# Mutations at the interface between a nanobody and a bacterial DUF6504 protein

The target is a bacterial DUF6504 domain-containing protein, and the sequence used here may be a single domain of it. Its site consists almost entirely of β-strands, which offer both side chains and backbone groups to a binder. All structures here are models, and every effect on binding is computed from them rather than measured.

Target sequence: MTFETIDEPIEVITYFDKKQMKPIRFRWRDRAYRVAAINGIWYDIKGRNREYHFHVATRESGSFELIYDSGDFVWKLGRVCLDD

Starting nanobody sequence: QVQLQESGGGLVQAGGSLRLSCAASGSIANANNMGWYRQAPGKEREFVATIFRDGGIFYADSVKGRFTISRDNAKNTVYLQMNSLKPEDTAVYYCAVNLRPRGDPFGFDFYWGQGTQVTVSS

The predicted pose of the binder on its target:
Amino acid sequence: MTFETIDEPIEVITYFDKKQMKPIRFRWRDRAYRVAAINGIWYDIKGRNREYHFHVATRESGSFELIYDSGDFVWKLGRVCLDD
Amino acid sequence: QVQLQESGGGLVQAGGSLRLSCAASGSIANANNMGWYRQAPGKEREFVATIFRDGGIFYADSVKGRFTISRDNAKNTVYLQMNSLKPEDTAVYYCAVNLRPRGDPFGFDFYWGQGTQVTVSS
Repeated sequence: MTFETIDEPIEVITYFDKKQMKPIRFRWRDRAYRVAAINGIWYDIKGRNREYHFHVATRESGSFELIYDSGDFVWKLGRVCLDD
Repeated sequence: QVQLQESGGGLVQAGGSLRLSCAASGSIANANNMGWYRQAPGKEREFVATIFRDGGIFYADSVKGRFTISRDNAKNTVYLQMNSLKPEDTAVYYCAVNLRPRGDPFGFDFYWGQGTQVTVSS
């Protein structure tokens, strides 16, 4: 399974479940994607900001890395695997 | 519910190596990713490395090429091989596991170990 690096801004519908931030839908290159599962999360600290990395599976098939930067309040698409 | 126990820390000279282990006391079959973080005195806890169930691996830039993460699912254990150690690697190293609650594909819970001290002398 090979991931491709995209590194593009995206629009993400985000849901707060109590105190957890969860991406639930996103748009990339004029296509909408529905998150089906969050398969992993990790974060890194860059200065005063945190980057939250969400590895998600979508209903439209494929795996996506959604990255939220708490300093800029933006999402970007990191790595993508459009398989199978 | 999952308890994590780190081991393998200690005192080492710059340029040396250490191998950290993190053993889980309960099932990690639901673990999507396991990883290592570290915290030096007076600093925030920072990311070191993570490994996913499917084999995906990410490293912090400061450790790329020197550290290697691996996991043994049969032993419920994650490892961090640390080579070419530098004094700035001195920190308490914490294991973390991200589990999915049963029946919740959007759920995640972090579990943390108690940490193991790594001290690199110049």

Numbering is sequential along each chain, with no antibody scheme applied. Residues belong to the nanobody unless identified as the target's. Initially, CDR2 covers target Trp42 and His55, while CDR3 lies along target Val35 to Ile41 and reaches target Gln20 to Ile24. Each trial mutates the parent sequence, the best design so far, and is compared with it.

## 1. Positions 52 and 106

With valine in place of Phe52 and leucine in place of Phe106, predicted binding is much stronger. Val52 retains target Trp42 and His55 and adds Gly40, while neighboring Arg53 gains a backbone hydrogen bond with target Asn39. The smaller side chain may let CDR2 settle closer. Leu106 gives up target Ile24 and Ile38 but bonds through its backbone to target Lys22. Both mutations enter the parent sequence, their separate contributions unresolved.

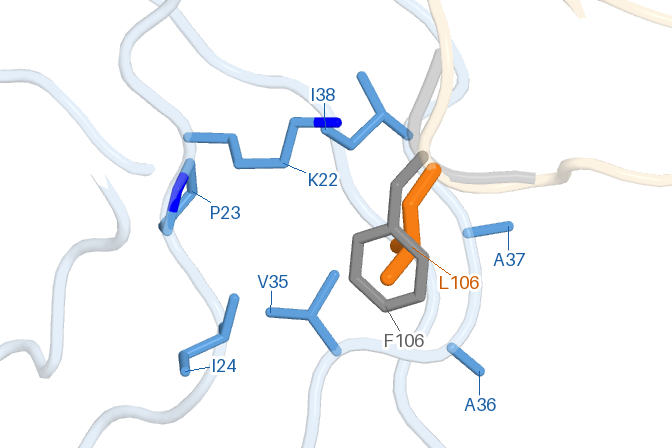
Leucine in place of Phe106 near target Lys22, Val35 and Ala37, with the old side chain gray, the new one orange and target residues blue. In every panel, a dashed line is a polar contact in that particular model; the discussion ignores those that don't recur across predictions.

## 2. Positions 58 and 106

Methionine in place of Phe58, with proline in place of Leu106, is strongly disfavored by the calculation. Met58 keeps the same partners, but Pro106 loses target Lys22, Val35 and Ala37, and the nanobody shifts. Proline's rigid backbone, which lacks an amide hydrogen, may not suit this part of CDR3.

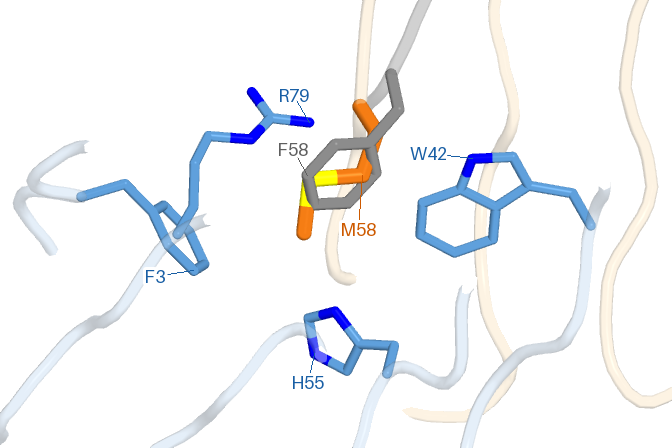
Methionine in place of Phe58, with target Phe3, Trp42, His55 and Arg79.

## 3. Positions 52, 58 and 103

Phenylalanine in place of Val52, tyrosine in place of Phe58 and aspartate in place of Gly103 are predicted to destabilize the complex greatly. Tyr58 adds a hydrogen bond to target His55, and Asp103 makes no lasting contact. Phe52 keeps valine's partners, but Arg53 loses target Asn39, suggesting that the ring holds the loop away.

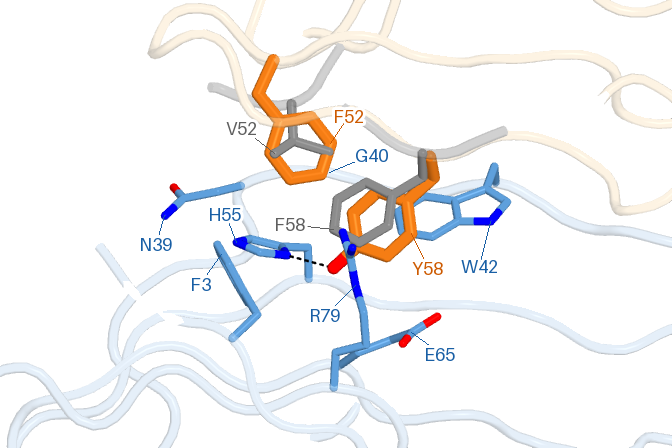
Tyrosine in place of Phe58 and phenylalanine in place of Val52, near target Gly40, Trp42 and His55.

## 4. Positions 32 and 58

Predicted binding is much weaker with tyrosine in place of Asn32 and leucine in place of Phe58. The modeled placement is too uncertain to assign contacts. In the parent, Asn32 only grazes the target, whereas Phe58 lies against target Phe3, Trp42, His55 and Arg79. Either added bulk or the lost ring could be responsible.

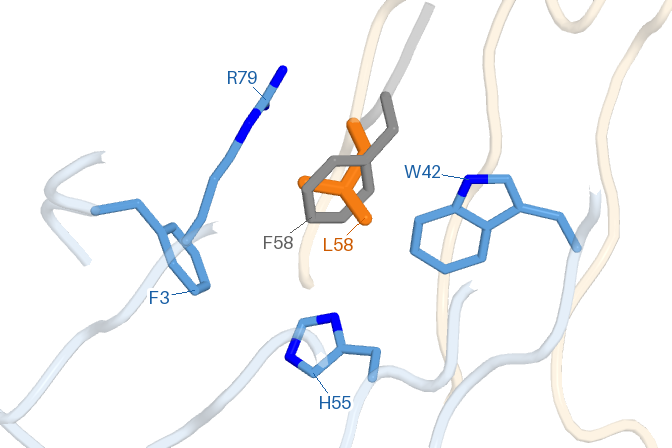
Leucine in place of Phe58, with target Phe3, Trp42, His55 and Arg79.

## 5. Positions 56 and 110

Serine in place of Gly56 and leucine in place of Phe110 are together predicted to be neutral. Ser56 rests against target Phe3, which Phe58 releases, and Leu110 loses the ring's contact with target Ile41. Either that contact is dispensable or the changes offset each other. The parent sequence is retained.

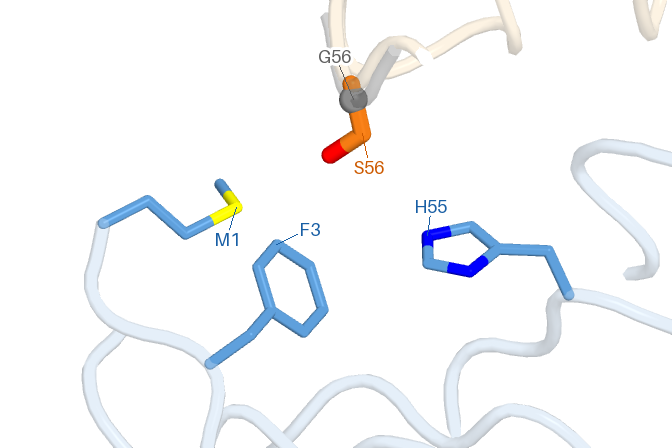
Serine in place of Gly56, near target Met1, Phe3 and His55.

## 6. Positions 33, 100 and 107

The calculation strongly disfavors threonine in place of Asn33, glutamine in place of Arg100 and lysine in place of Gly107. Thr33 preserves the hydrogen bond to the target Ile41 backbone, and Lys107 finds no stable partner. Gln100 loses arginine's bonds to target Asn39 and the Ile38 backbone, perhaps because it is too short.

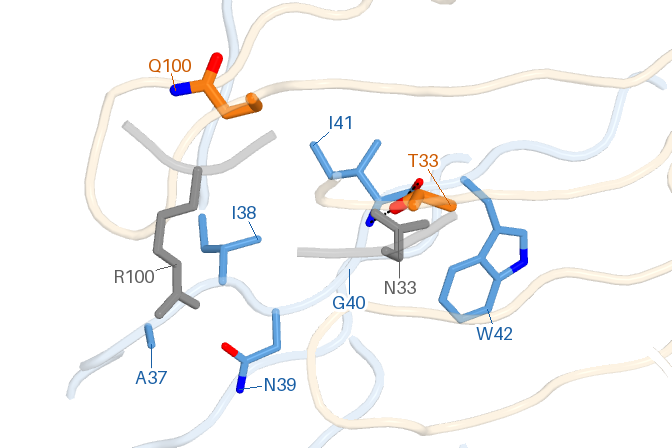
Threonine in place of Asn33 and glutamine in place of Arg100, along target Ala37 to Trp42.

## 7. Positions 29, 52 and 106

Serine in place of Ala29, phenylalanine in place of Val52 and phenylalanine in place of Leu106 are predicted to be highly deleterious. Position 29 remains outside the interface, and Phe106 reaches target Ile24 but drops the bond to Lys22. Phe52 misses target Trp42, and Arg53 again loses target Asn39. This largely undoes trial 1, consistent with that trial's gain.

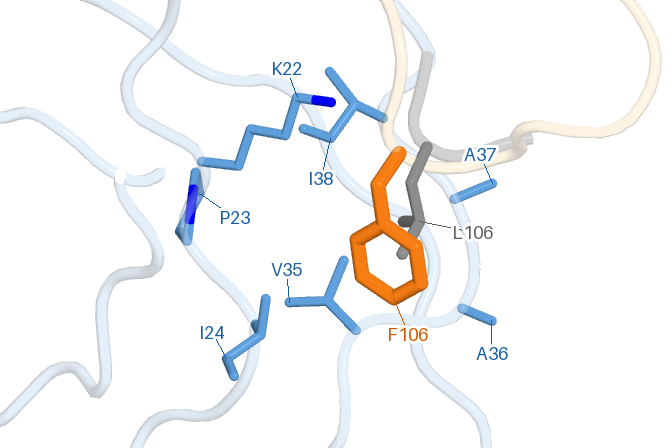
Phenylalanine in place of Leu106, near target Lys22, Ile24 and Val35.

## 8. Positions 50, 100 and 108

Glutamine in place of Thr50, methionine in place of Arg100 and leucine in place of Phe108 make predicted binding far weaker. No reliable binding orientation emerges. In the parent, Thr50 meets target Trp42, Arg100 bonds to target Ile38 and Asn39, and Phe108 spans target Gln20, Lys22, Ile38 and Ile41. Disturbing all three may remove too much support.

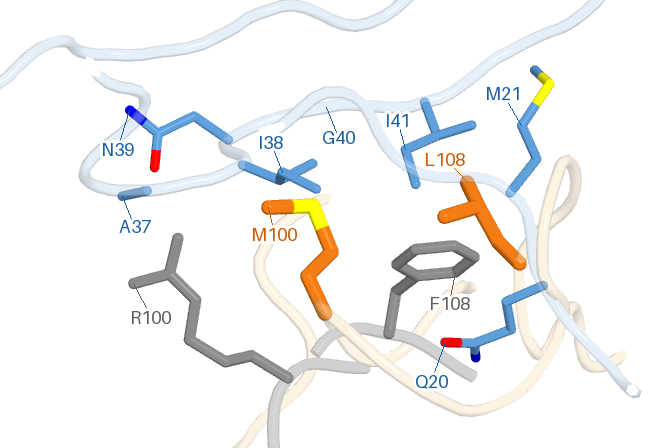
Leucine in place of Phe108 and methionine in place of Arg100, overlaid on the parent's pose near target Gln20, Ile38, Asn39 and Ile41.

## 9. Positions 33 and 110

Aspartate in place of Asn33, with tyrosine in place of Phe110, is predicted to destabilize the complex markedly. Both residues hydrogen-bond to the target Ile41 backbone, but Asp33 no longer packs against that residue. Framework Tyr37 loses a hydrogen bond to target Tyr43, and Trp112 loses contact with it. Partial burial of the new charge may add a penalty.

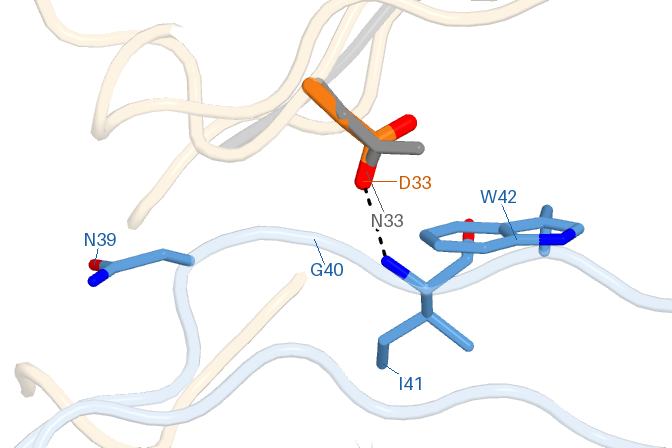
Aspartate in place of Asn33, beside target Gly40 and Ile41.

## 10. Positions 57 and 58

Threonine in place of Ile57 and tyrosine in place of Phe58 are predicted to be beneficial. Position 57, previously without a lasting contact, forms a backbone hydrogen bond to target Arg79. Tyr58 keeps target Trp42 and Arg79, trades Phe3 for Glu65 and hydrogen-bonds to His55. A hydroxyl-bearing ring plausibly suits this partly polar patch, which would place the loss in trial 3 on the other mutations. Both changes join the parent sequence.

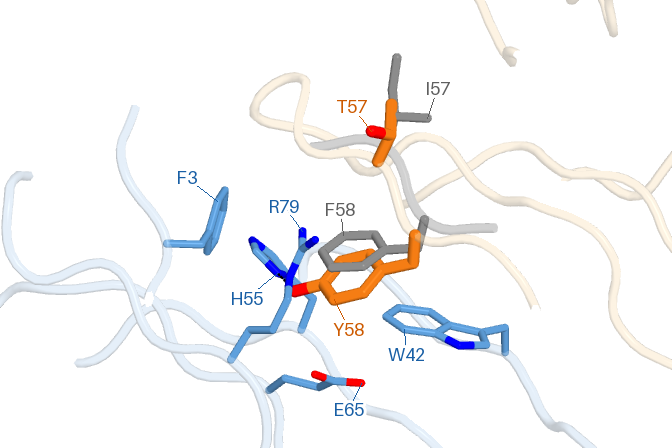
Tyrosine in place of Phe58 and threonine in place of Ile57, near target Trp42, His55, Glu65 and Arg79.

## 11. Positions 58 and 100

Predicted binding is much weaker with methionine in place of Tyr58 and lysine in place of Arg100. Met58 loses target His55 and Glu65. Lys100 still bonds to the target Ile38 backbone but not to Asn39, suggesting that positive charge alone cannot replace arginine's branched set of hydrogen-bond donors.

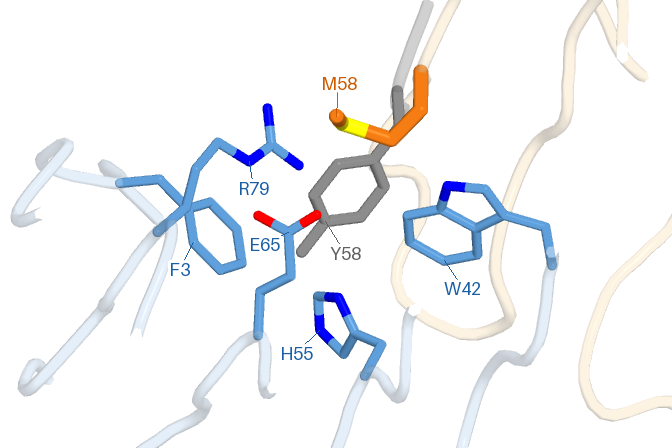
Methionine in place of Tyr58, with target Trp42, His55, Glu65 and Arg79.

## 12. Positions 32, 52 and 54

Serine in place of Asn32, proline in place of Val52 and threonine in place of Asp54 are heavily disfavored by the calculation. Ser32 picks up target Asn39, but Pro52 loses target Gly40 and Trp42, and Thr54 keeps only a backbone bond to target His55. CDR3 also loses contacts, so a distortion of CDR2 may spread across the interface.

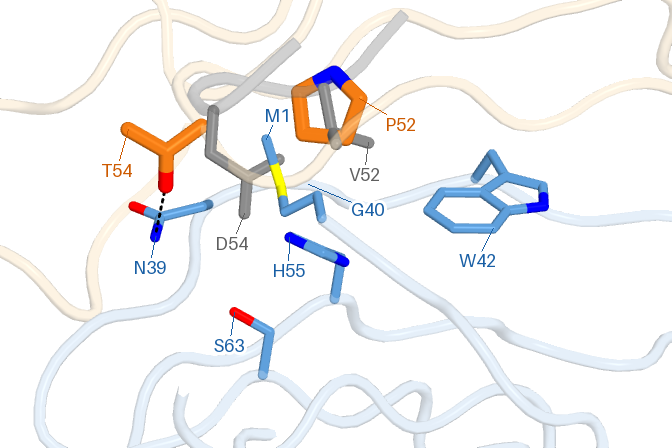
Proline in place of Val52 and threonine in place of Asp54, near target Gly40, Trp42 and His55.

## 13. Positions 58 and 106

Lysine in place of Tyr58, with valine in place of Leu106, is predicted to be strongly deleterious. Val106 reproduces leucine's contacts. Lys58 retains only target Trp42 and brings a positive charge close to target Arg79, and Thr57 loses its bond to that arginine. Repulsion and the missing ring are the likelier causes.

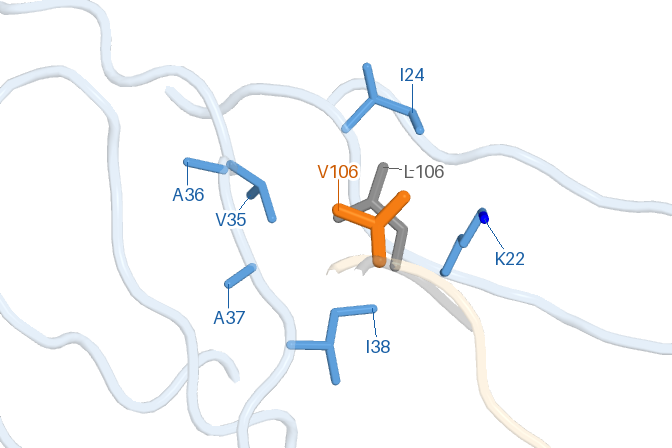
Valine in place of Leu106, near target Lys22 and Ala37.

## 14. Positions 100 and 110

The calculation predicts a large destabilization from leucine in place of Arg100 and glycine in place of Phe110. Neither new residue holds a contact, so the bonds to target Ile38 and Asn39 and the packing on Ile41 disappear. The nanobody moves, and Pro105 loses target Ala37 and Ile38. The original pair probably helps position CDR3.

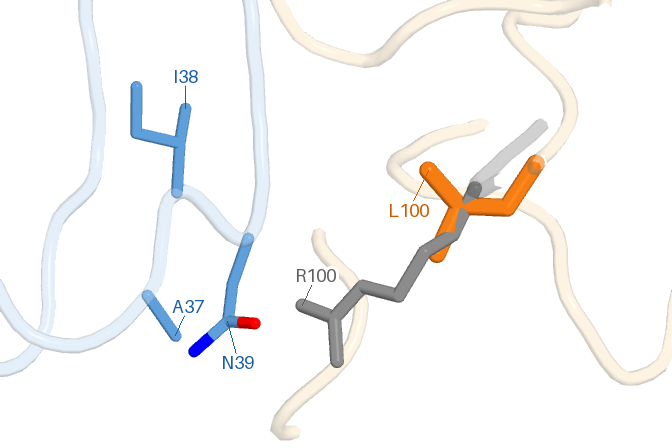
Leucine in place of Arg100, near target Ala37, Ile38 and Asn39.

## 15. Positions 34, 106 and 108

With valine in place of Met34, phenylalanine in place of Leu106 and tyrosine in place of Phe108, predicted binding is stronger. Phe106 gives up target Lys22 and Ala37 to cover a nonpolar patch of Ile24, Val35, Ala36 and Ile38. Tyr108 keeps the earlier contacts, adds target Lys22 and Phe54, and hydrogen-bonds to the target Met21 backbone. Position 34 stays off the interface, so contacts cannot explain any effect it has. All three mutations enter the parent sequence, and Phe106 now seems an unlikely sole cause of the loss in trial 7.

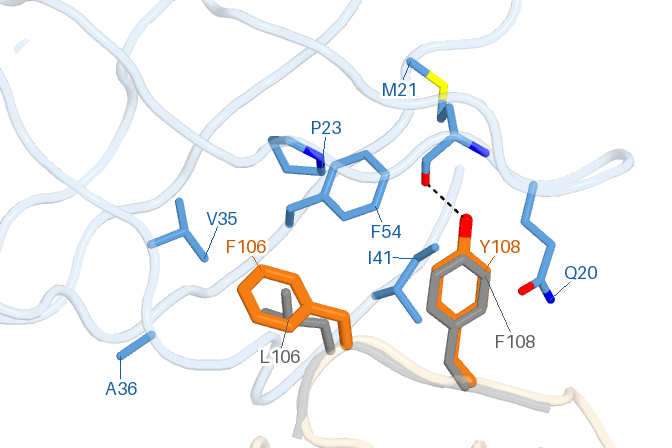
Tyrosine in place of Phe108 and phenylalanine in place of Leu106, near target Gln20, Met21, Val35 and Phe54.

## 16. Positions 52, 58 and 108

Phenylalanine in place of each of Val52, Tyr58 and Tyr108 is strongly disfavored by the calculation. Removing the hydroxyls eliminates hydrogen bonds to target His55 and Met21, and neither position 52 nor 58 still contacts target Trp42. Arg53 once more loses target Asn39, strengthening the inference that Phe52 crowds this loop.

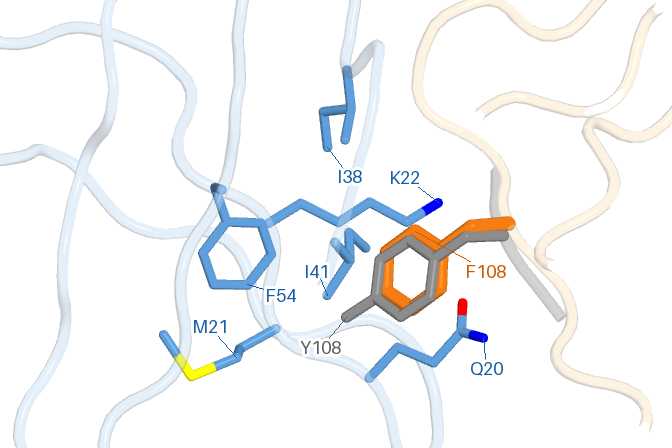
Phenylalanine in place of Tyr108, near target Gln20, Met21, Lys22 and Phe54.

## 17. Positions 52 and 110

Asparagine in place of Val52 and isoleucine in place of Phe110 give weaker predicted binding. Asn52 keeps target His55 but loses Gly40 and Trp42, and Ile110 loses target Ile41. Because that last contact also vanishes in the neutral trial 5, the polar residue at 52 is the likelier cause.

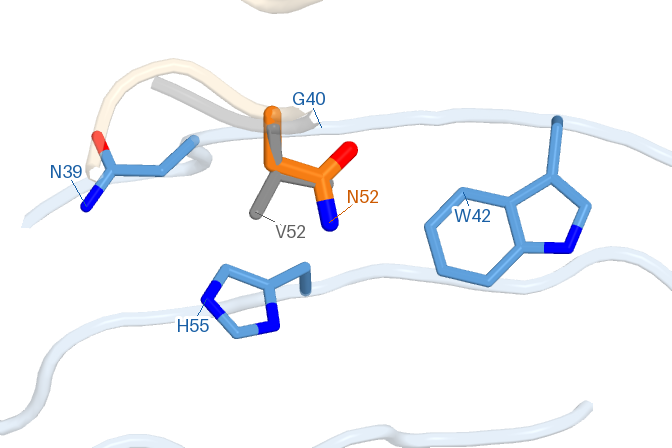
Asparagine in place of Val52, near target Gly40, Trp42 and His55.

## 18. Positions 54 and 105

Serine in place of Asp54 and leucine in place of Pro105 are predicted to be highly deleterious. Ser54 loses the hydrogen bonds to target His55 and Ser63. Leu105 only skims the surface, without proline's packing on target Ala37 or backbone bond with Ile38. Proline may hold CDR3 in the shape this pairing requires.

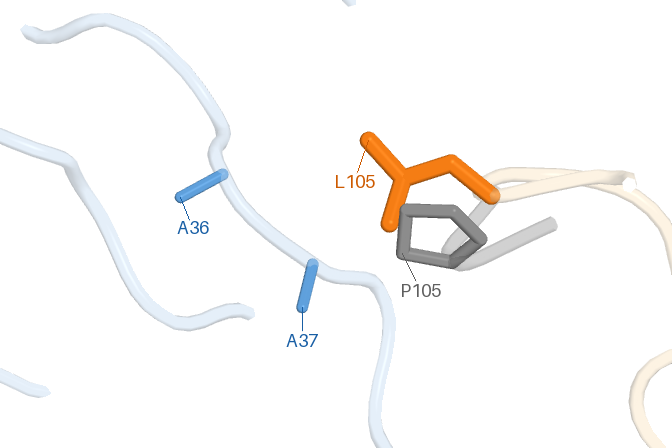
Leucine in place of Pro105, beside target Ala36 and Ala37.

## 19. Positions 32, 58 and 106

Predicted binding is far weaker with aspartate in place of Asn32, isoleucine in place of Tyr58 and tryptophan in place of Phe106. Asp32 gains target Asn39, but Ile58 loses target His55 and Glu65. Trp106 meets target Lys22 and Ile24 while leaving Val35, Ala36 and Ile38, so its ring may be too large for that patch.

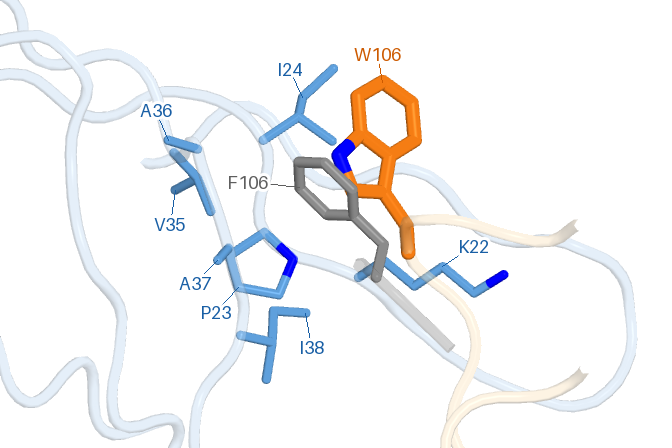
Tryptophan in place of Phe106, near target Lys22, Ile24, Val35 and Ile38.

## Final design and interface preferences

The best design is that of trial 15, which differs from the start at Val34, Val52, Thr57, Tyr58 and Tyr108. Its predicted binding is much stronger than the starting nanobody's, and its interface is modeled with confidence.

Final nanobody sequence: QVQLQESGGGLVQAGGSLRLSCAASGSIANANNVGWYRQAPGKEREFVATIVRDGGTYYADSVKGRFTISRDNAKNTVYLQMNSLKPEDTAVYYCAVNLRPRGDPFGYDFYWGQGTQVTVSS

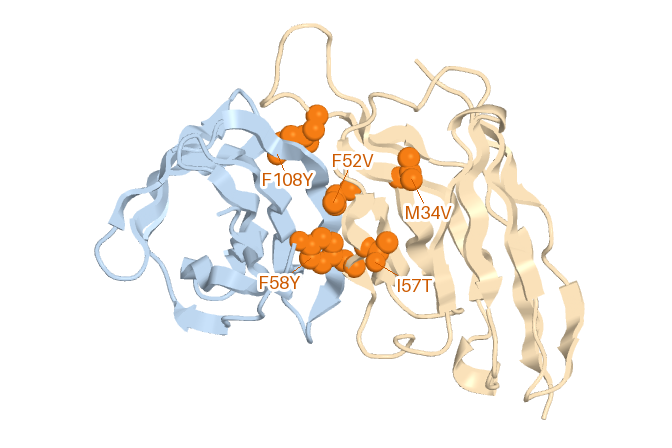
The final complex, with the target pale blue, the nanobody pale orange and side chains that differ from the start as orange spheres.

Since every trial combines mutations, preferences at single positions are inferences. Around target Trp42 and His55, the predictions favor a compact nonpolar valine at 52, a hydrogen-bonding aspartate at 54 and tyrosine at 58, paired with Thr57 beside target Arg79. Along target Ile38 to Ile41, they favor backbone recognition by Asn33, Arg53, Arg100 and Pro105. In the rest of CDR3, they favor tyrosine at 108 to combine packing with a bond to target Met21, and phenylalanine or leucine at 106, depending on context. Framework Tyr37, Phe47 and Trp112 complete the interface at target Trp42 to Asp44.

The predictions argue against phenylalanine, proline or asparagine at 52, nonaromatic residues at 58 (notably a positive charge beside target Arg79), and proline or tryptophan at 106. They also disfavor every tested design that replaces Arg100 or Pro105.